# Mutating a nanobody against a DUF551 protein

The target was a DUF551 domain-containing protein from Gammaproteobacteria, and the sequence used may represent a single domain of it.

Target sequence: MQGTNRFKCSEKLPVIGDPVVAFLDGTPVVLFLNRVNLNDEITLSLQWEATYLPNEPIPFFDVEYWMPIPPIPEGE

The site consisted mostly of loops. One stretch of the target, from Val36 to Gln47, mixed aliphatic side chains with polar and acidic ones. Another ran from Asn55 through Pro57 and Pro59 into a helical segment carrying Phe60, Phe61 and Asp62, with Leu24 and Asp25 nearby.

The binder was a nanobody (VHH) that initially could not be placed on the target with confidence.

Starting sequence: EVQLVESGGGLVQPGRSLTLSCAASGFITSRIASGWYRQAPGKQRELVAAISSRSKYYADSVKGRFTISRDNAKNSIYLQMNSLRPEDTALYYCAAFDYKLKKLYWGQGTQVTVSS

Folding the sequences together gives this model.
């Protein structure tokens, strides 16, 4: 039910605004998907953002896979 | 004030190839994702292919047949369309999204017709 359940962005996108583990050239990075243009026709206006680097958006198709951030089993 | 001008459309037989070109005027390509959309009569416009400084995107229906490329020196993008089929018949639009200005630009479209 978790751990290695990666999603292909071409099949399923994460909820807008929710942080996820995105795989950028195979490197896991915590990003969230955002839509900068509210026209609902265009996928080019989707972009990935990092909270610590808000001025460096990444086109949606530069990330091929993502997964939910796994919970830490202990220490809650 | 960015303008996109497409060219290369036309009437071709199935199985043949076409190259579409899109020349941009008045903007810098370093922060732009560019691509091609198509719209067949009675259908919604769909993204066919896109290119960024990092990667390329293809719709499943064209993967393996179409290739997108970019020439930054000429401020142009290209769509090589091989093994054309009647279902590829559509008006093809060049589009560009400037992530800094948050603005989407469209060309006027170039018609591609694939018919015997």
């Amino acid at each position: 039910m978790q751990g290695t359940n990666r999603f292909k962005c071409s099949e399923k996108l994460p909820v807008i605004g929710d942080p996820v583990v995105a795989f950028l050239d195979g490197t896991p990075v915590v990003l969230f998907l955002n839509r900068v243009n509210l026209n609902d026709e265009i996928t080019l206006s989707l972009q990935w953002e990092a909270t610590y680097l808000p001025n460096e958006p990444i086109p949606f198709f530069d990330v091929e896979y993502w997964m939910p951030i796994p919970p830490i089993p202990e220490g809650e | 004030e960015v303008q996109l001008v497409e060219s290369g459309g036309g009437l071709v037989q199935p199985g043949r190839s076409l190259t579409l070109s899109c020349a941009a005027s008045g903007f810098i390509t370093s922060r732009i994702a560019s691509g091609w959309y198509r719209q067949a009569p009675g259908k919604q416009r769909e993204l066919v292919a896109a290119i960024s400084s990092r990667s390329k995107y293809y719709a499943d229906s064209v993967k393996g047949r179409f290739t997108i490329s970019r020439d930054n020196a000429k401020n142009s993008i290209y769509l090589q369309m091989n093994s054309l089929r009647p279902e590829d018949t559509a008006l093809y639009y060049c589009a560009a999204f400037d992530y800094k200005l948050k603005k989407l630009y469209w060309g006027q479209g170039t018609q591609v017709t694939v018919s015997s």

Residues are numbered sequentially along each chain, without an antibody numbering scheme. All structures and outcomes here came from computation, and none from measurement. Each trial mutated the template, meaning the best design up to that point.

## Trial 1

The pair p.Ser52Trp/p.Leu104Val reduced predicted binding. It put a bulky indole into CDR2 and shortened an aliphatic side chain in CDR3. Neither the starting design nor the variant had a reliable pose, so contacts could not explain the loss, and the starting design remained the template.

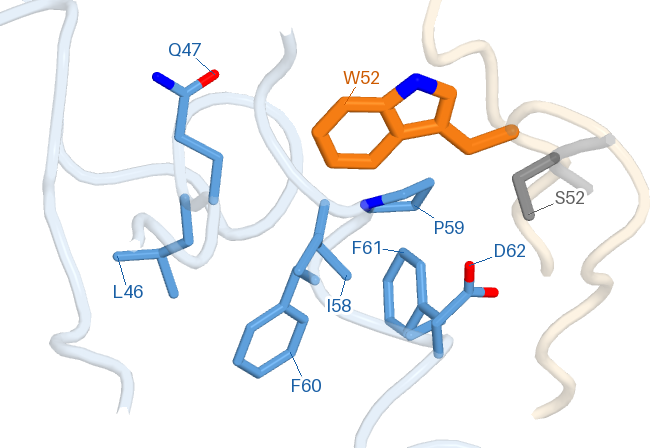
The p.Ser52Trp site near target Pro59, Phe61 and Asp62, with the old side chain in gray, the new one in orange and target residues in blue. Dashes in these pictures mark polar contacts in a single prediction; the description keeps to bonds found in a majority of the models.

## Trial 2

With p.Arg54Lys/p.Phe97Tyr, computed binding went down. Both mutations were conservative, keeping a positive charge in CDR2 and an aromatic ring in CDR3. The binder's placement was still too uncertain to interpret, and neither was kept.

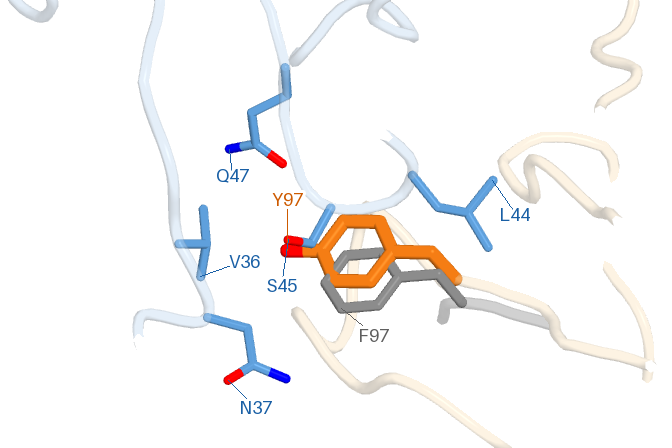
The p.Phe97Tyr site with target Val36, Leu44 and Ser45.

## Trial 3

The single mutation p.Tyr57Leu improved predicted binding. The nanobody now took up a credible pose, with its CDR2 residue Leu57 resting against target Phe61. A smaller, wholly nonpolar side chain plausibly suited that phenyl ring better, although there was no dependable tyrosine pose for comparison. This variant became the template.

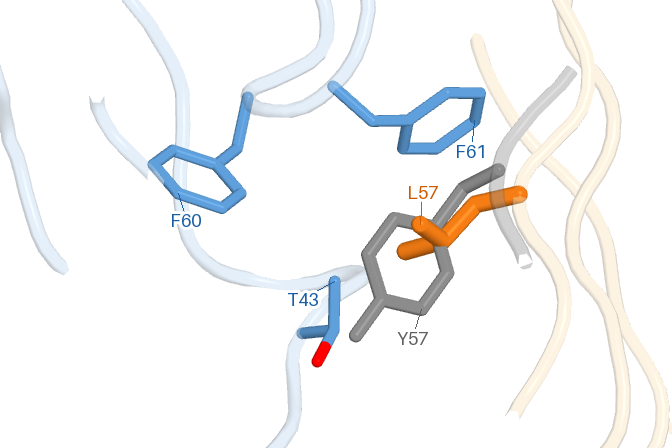
The p.Tyr57Leu site with target Thr43, Phe60 and Phe61.

## Trial 4

Predicted binding was much weaker after p.Ala50Gly/p.Arg54His. In the template's CDR2, Ala50 lay against target Phe61, while Arg54 contacted target Leu24 and Asp62 and formed a salt bridge with Asp25. Glycine removed the methyl group, and histidine offered less reach and little positive charge. Either could explain why the variant no longer docked convincingly, and both were discarded.

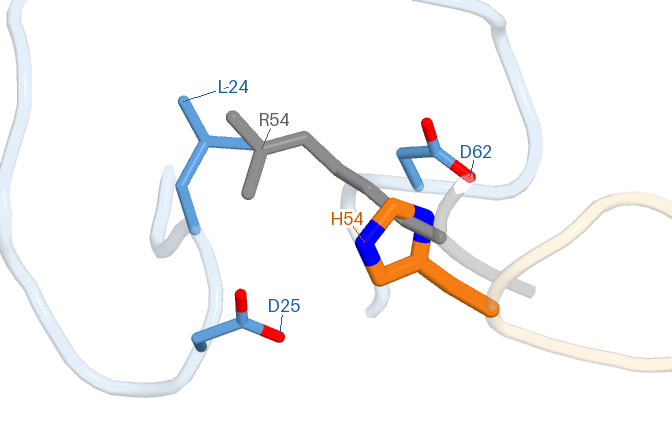
The p.Arg54His site with target Leu24, Asp25 and Asp62.

## Trial 5

The CDR3 pair p.Phe97Leu/p.Leu104Ala gave a large predicted gain and was carried forward. Binder Phe97 had contacted target Val36, Leu44 and Ser45, whereas Leu97 met Glu41 and Leu44. Binder Leu104 had leaned on target Ile42 and Leu44, whereas Ala104 sat against Leu38 and hydrogen-bonded through its backbone to Asn39.

The pose shifted as well. Framework Tyr37 left target Ile42 and the Thr43 backbone to pack against Glu41 and hydrogen-bond with it. Binder Arg31 gained a salt bridge to target Glu56, and binder Ile32 parted from Pro59. The smaller side chains may have let the nanobody settle differently against the loop around target Glu41, but their individual contributions could not be separated.

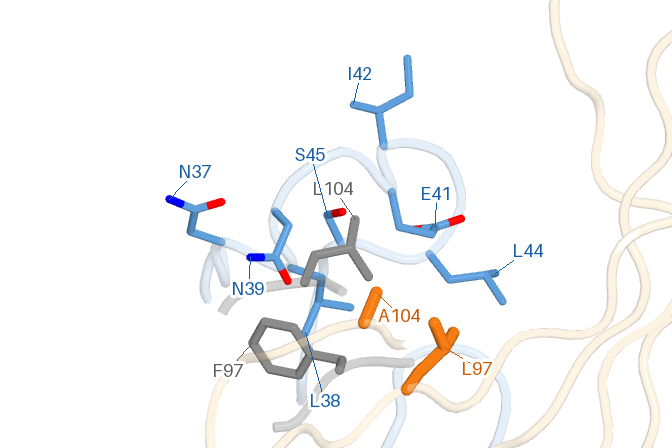
The p.Phe97Leu/p.Leu104Ala sites with target Leu38, Asn39, Glu41, Ile42 and Leu44.

## Trial 6

The combination p.Ser52His/p.Lys100Ile was computed to be strongly unfavorable. Binder Ser52 had been tucked against target Phe61 and hydrogen-bonded to Asp62, while binder Lys100 only grazed Asn55, Glu56 and Pro57. The variant had no trustworthy pose and was dropped. An imidazole may have been too large for the serine's place, though the lost lysine could also have mattered.

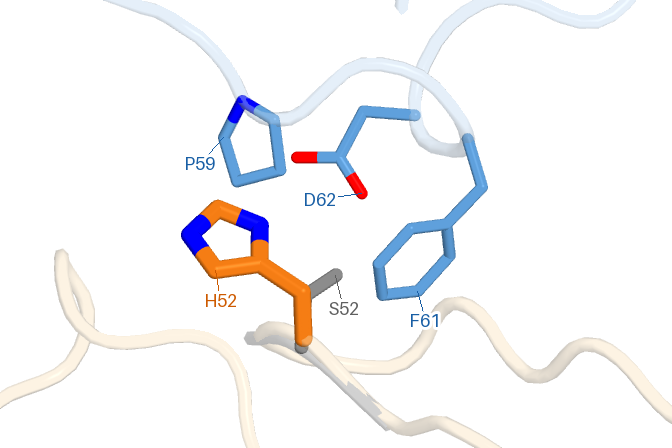
The p.Ser52His site, with the variant laid onto the template's pose beside target Pro59, Phe61 and Asp62.

## Trial 7

After p.Lys100Thr/p.Lys102Tyr, computed binding went down sharply, and the template stood. In CDR3, Thr100 just brushed target Pro57, and Tyr102 contacted target Val36 as the lysine had. Binder Tyr99 lost its own contact with Val36, while binder Arg31 gained a hydrogen bond to the Asn55 backbone. These modest changes hardly explained so large a loss. Removing two positive charges near an acidic target may have contributed.

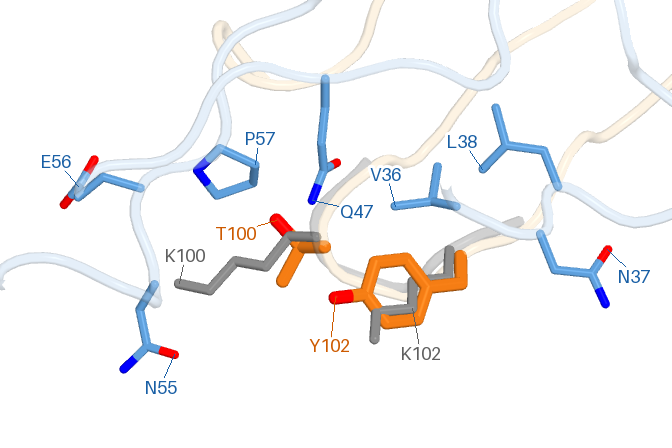
The p.Lys100Thr/p.Lys102Tyr sites with target Val36, Asn55, Glu56 and Pro57.

## Trial 8

In CDR1, p.Thr29Ile/p.Ile32Val made predicted binding stronger, and both mutations entered the template. Neither position held a persistent contact with the target before or after, and binder Arg31 actually lost its salt bridge to target Glu56. The contacts therefore did not account for the gain, although an indirect effect on loop conformation was conceivable.

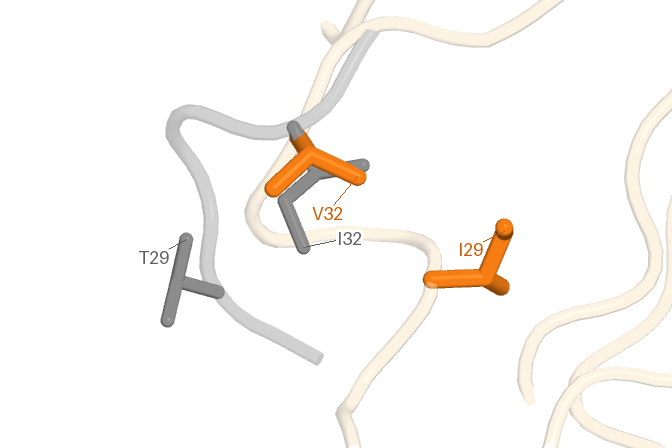
The p.Thr29Ile/p.Ile32Val sites, with the old binder laid onto the new pose and no target residue close enough to draw.

## Trial 9

Introducing p.Lys103Glu/p.Ala104Leu caused a large predicted loss. Binder Lys103 had only skimmed target Asn37, Leu38 and Asn39, and the glutamate made no lasting contact. Binder Leu104 returned to target Ile42, giving up the alanine's contacts with Leu38 and Asn39. Framework Tyr37 moved from target Glu41 to Ile42 and Leu44, and framework Leu47 came off Leu44. This looked like a partial reversal of trial 5, perhaps driven by bulk at position 104, although the charge reversal could not be excluded. The pair was rejected.

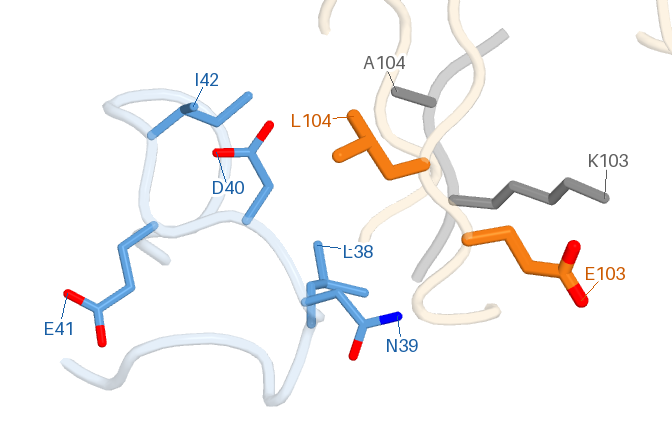
The p.Lys103Glu/p.Ala104Leu sites with the target loop from Leu38 to Ile42.

## Trial 10

With p.Leu57Tyr/p.Leu97Tyr, predicted binding was greatly reduced, so both leucines stayed. Binder Tyr57 reached target Phe60 as well as Phe61, and binder Tyr97 spread across Val36, Leu38, Leu44 and Ser45 but no longer met Glu41. Binder Tyr37 also lost its hold on Glu41, and binder Ser55 separated from Phe61. The rings seemed to gain contacts at their neighbors' expense, consistent with the earlier improvements when aromatics left these positions.

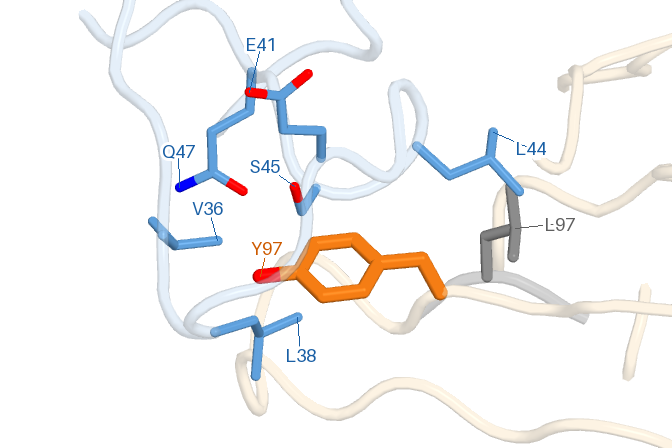
The p.Leu97Tyr site with target Val36, Leu38, Glu41, Leu44 and Ser45.

## Trial 11

The mutations p.Lys100Arg/p.Lys103Glu left predicted binding essentially unchanged and were not adopted. In this template, Lys100 formed a salt bridge with target Glu56 and lay against Pro57. Arginine kept the bridge and exchanged the proline contact for a hydrogen bond to the Asn55 backbone. Binder Glu103 hydrogen-bonded to target Asn39, which the lysine had scarcely reached. Its tolerance here pointed toward Leu104 as the likelier problem in trial 9, unless the arginine masked a cost.

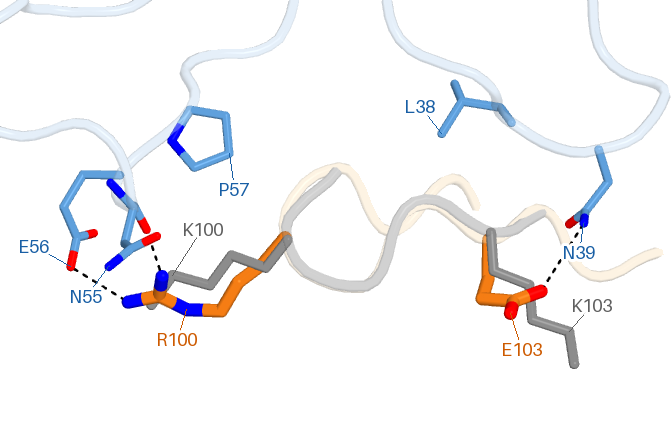
The p.Lys100Arg/p.Lys103Glu sites with target Asn39, Asn55, Glu56 and Pro57.

## Trial 12

For p.Ile51Arg/p.Tyr99Leu, computed binding went down steeply. Binder Tyr99 had spanned target Val36, Leu38, Gln47, Pro57 and Pro59 and hydrogen-bonded to the Leu44 backbone, whereas leucine retained only the prolines. Binder position 51 stayed at the fringe of Phe61.

Elsewhere in the binder, Ala33 lost contact with Phe61, Leu47 with Leu44, and Tyr37 lost its hydrogen bond to Glu41, although Ser55 gained one to the Phe61 backbone. The missing tyrosine offered the more obvious explanation, but the arginine might also have disturbed CDR2. The template was retained.

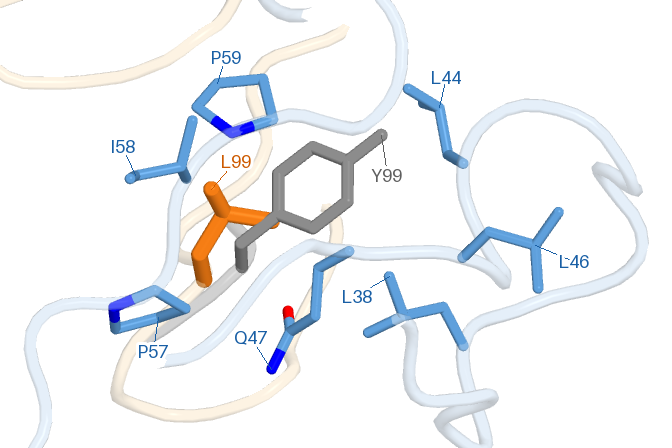
The p.Tyr99Leu site with target Leu38, Leu44, Gln47, Pro57 and Pro59.

## Trial 13

Predicted binding became far weaker with p.Ala50Leu/p.Lys102Leu, and neither was kept. Binder Leu50 still met target Phe61, and binder Leu102 still met Val36, adding a main-chain hydrogen bond with the Asn39 backbone. However, framework Tyr37 disengaged from target Glu41, and framework Leu47 from Thr43. Extra bulk at position 50 may have lifted the framework away, or the charge at position 102 may have been missed, as suspected in trial 7.

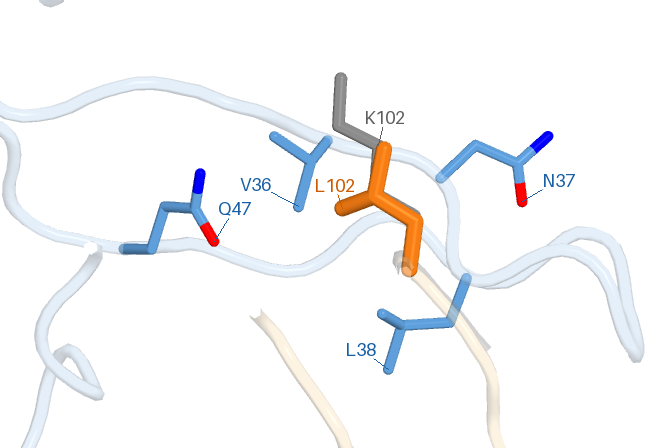
The p.Lys102Leu site with target Val36, Asn37, Leu38 and Gln47.

## Trial 14

The CDR2 pair p.Ala50Glu/p.Arg54Phe was computed to be highly unfavorable and was set aside. Binder Arg54 had lain against target Leu24 and formed salt bridges with Asp25 and Asp62, which phenylalanine could not reproduce. Glutamate at binder position 50 put a charge where a methyl had touched Phe61. Both seemed poor chemical matches, but the variant could not be positioned reliably enough to tell more.

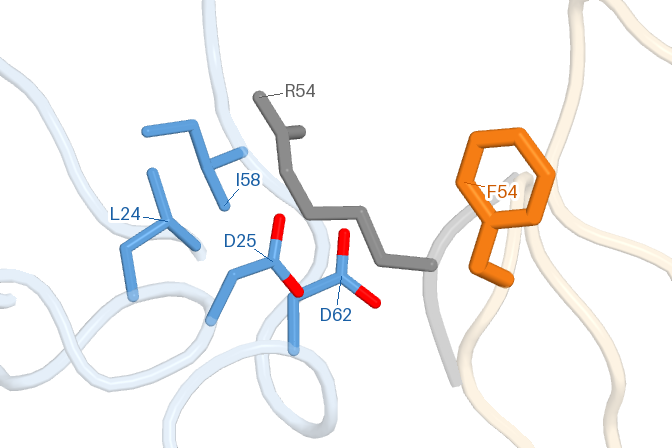
The p.Arg54Phe site, with the variant laid onto the template's pose beside target Leu24, Asp25 and Asp62.

## Trial 15

On its own, p.Tyr99Met produced a large predicted loss. Methionine kept target Gln47, Pro57 and Pro59 and added Ile58, but gave up Val36, Leu38 and the hydrogen bond to the Leu44 backbone. Binder Tyr37 again lost its hydrogen bond to Glu41, binder Ala104 left Leu38, and binder Ser55 traded packing against Phe61 for a bond to its backbone. This isolated the importance of Tyr99, which was retained. Its ring and hydroxyl apparently tied both stretches of the site together in a way that neither methionine nor leucine could.

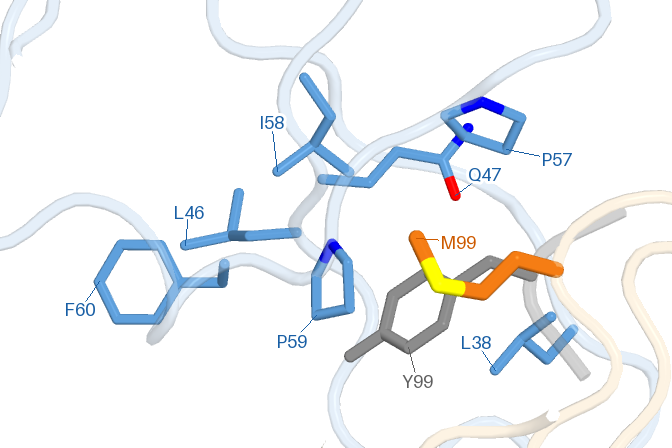
The p.Tyr99Met site with target Leu38, Gln47, Pro57, Ile58 and Pro59.

## Trial 16

Computed binding held about level with p.Ile51Val. Both side chains made only glancing contact with target Phe61, so trimming one carbon probably changed little at the interface. The template kept its isoleucine.

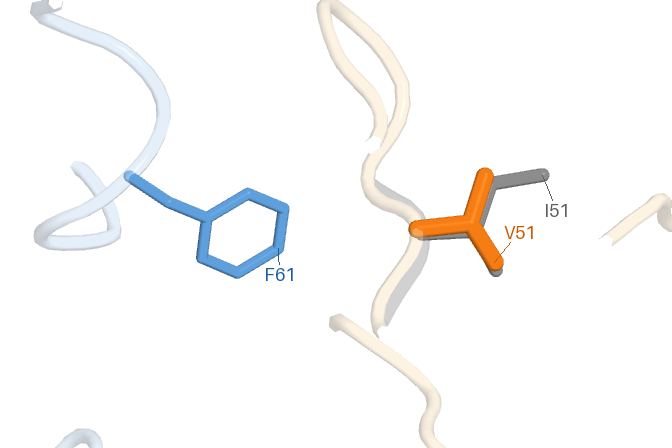
The p.Ile51Val site with target Phe61.

## The final design and what the target favored

The best design was the template established in trial 8, carrying p.Thr29Ile/p.Ile32Val/p.Tyr57Leu/p.Phe97Leu/p.Leu104Ala. Its predicted binding was far stronger than that of the starting nanobody, though confidence in the modelled interface was only moderate.

Final sequence: EVQLVESGGGLVQPGRSLTLSCAASGFIISRVASGWYRQAPGKQRELVAAISSRSKLYADSVKGRFTISRDNAKNSIYLQMNSLRPEDTALYYCAALDYKLKKAYWGQGTQVTVSS

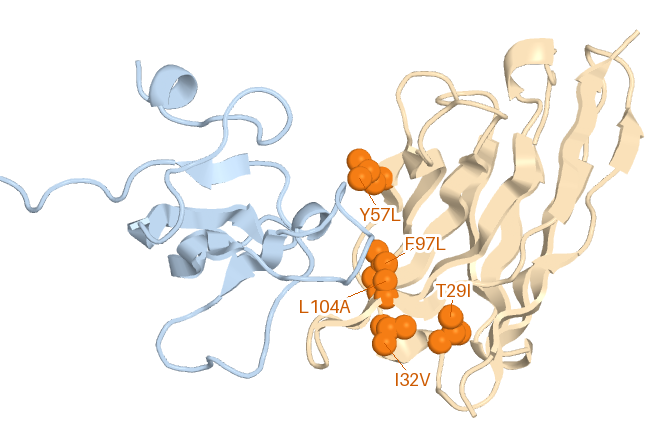
The whole final complex, with the target in pale blue, the binder in pale orange and side chains that differ from the start as orange spheres.

Around target Phe61, the predictions favored small or aliphatic binder side chains: Ala33, Ala50 and Leu57, with Ser52 and Ser55 also hydrogen-bonding to Asp62. Beside them, binder Arg54 supplied a long, positive side chain for target Asp25 and Asp62. In CDR3, they favored Tyr99 bridging the site, lysine or arginine at position 100 facing target Glu56, and Lys102 alongside target Val36.

At the loop around target Glu41, the favored combination was binder Leu97 with Ala104. It appeared to leave room for the framework, where Tyr37 and Trp106 engaged target Glu41, Arg45 and Trp106 engaged Asp40, and Leu47 covered Thr43 and Leu44. The hydrogen bond from binder Tyr37 to Glu41 arrived with a large predicted gain and vanished in several large losses.

The predictions argued most directly against replacing binder Tyr99. With less certainty, because those mutations came in pairs, they also argued against bulk at binder positions 50, 52 and 104, an aromatic ring at 97, and removal of positive charge at 54, 100 or 102. At position 57, facing target Phe61, they favored leucine over tyrosine.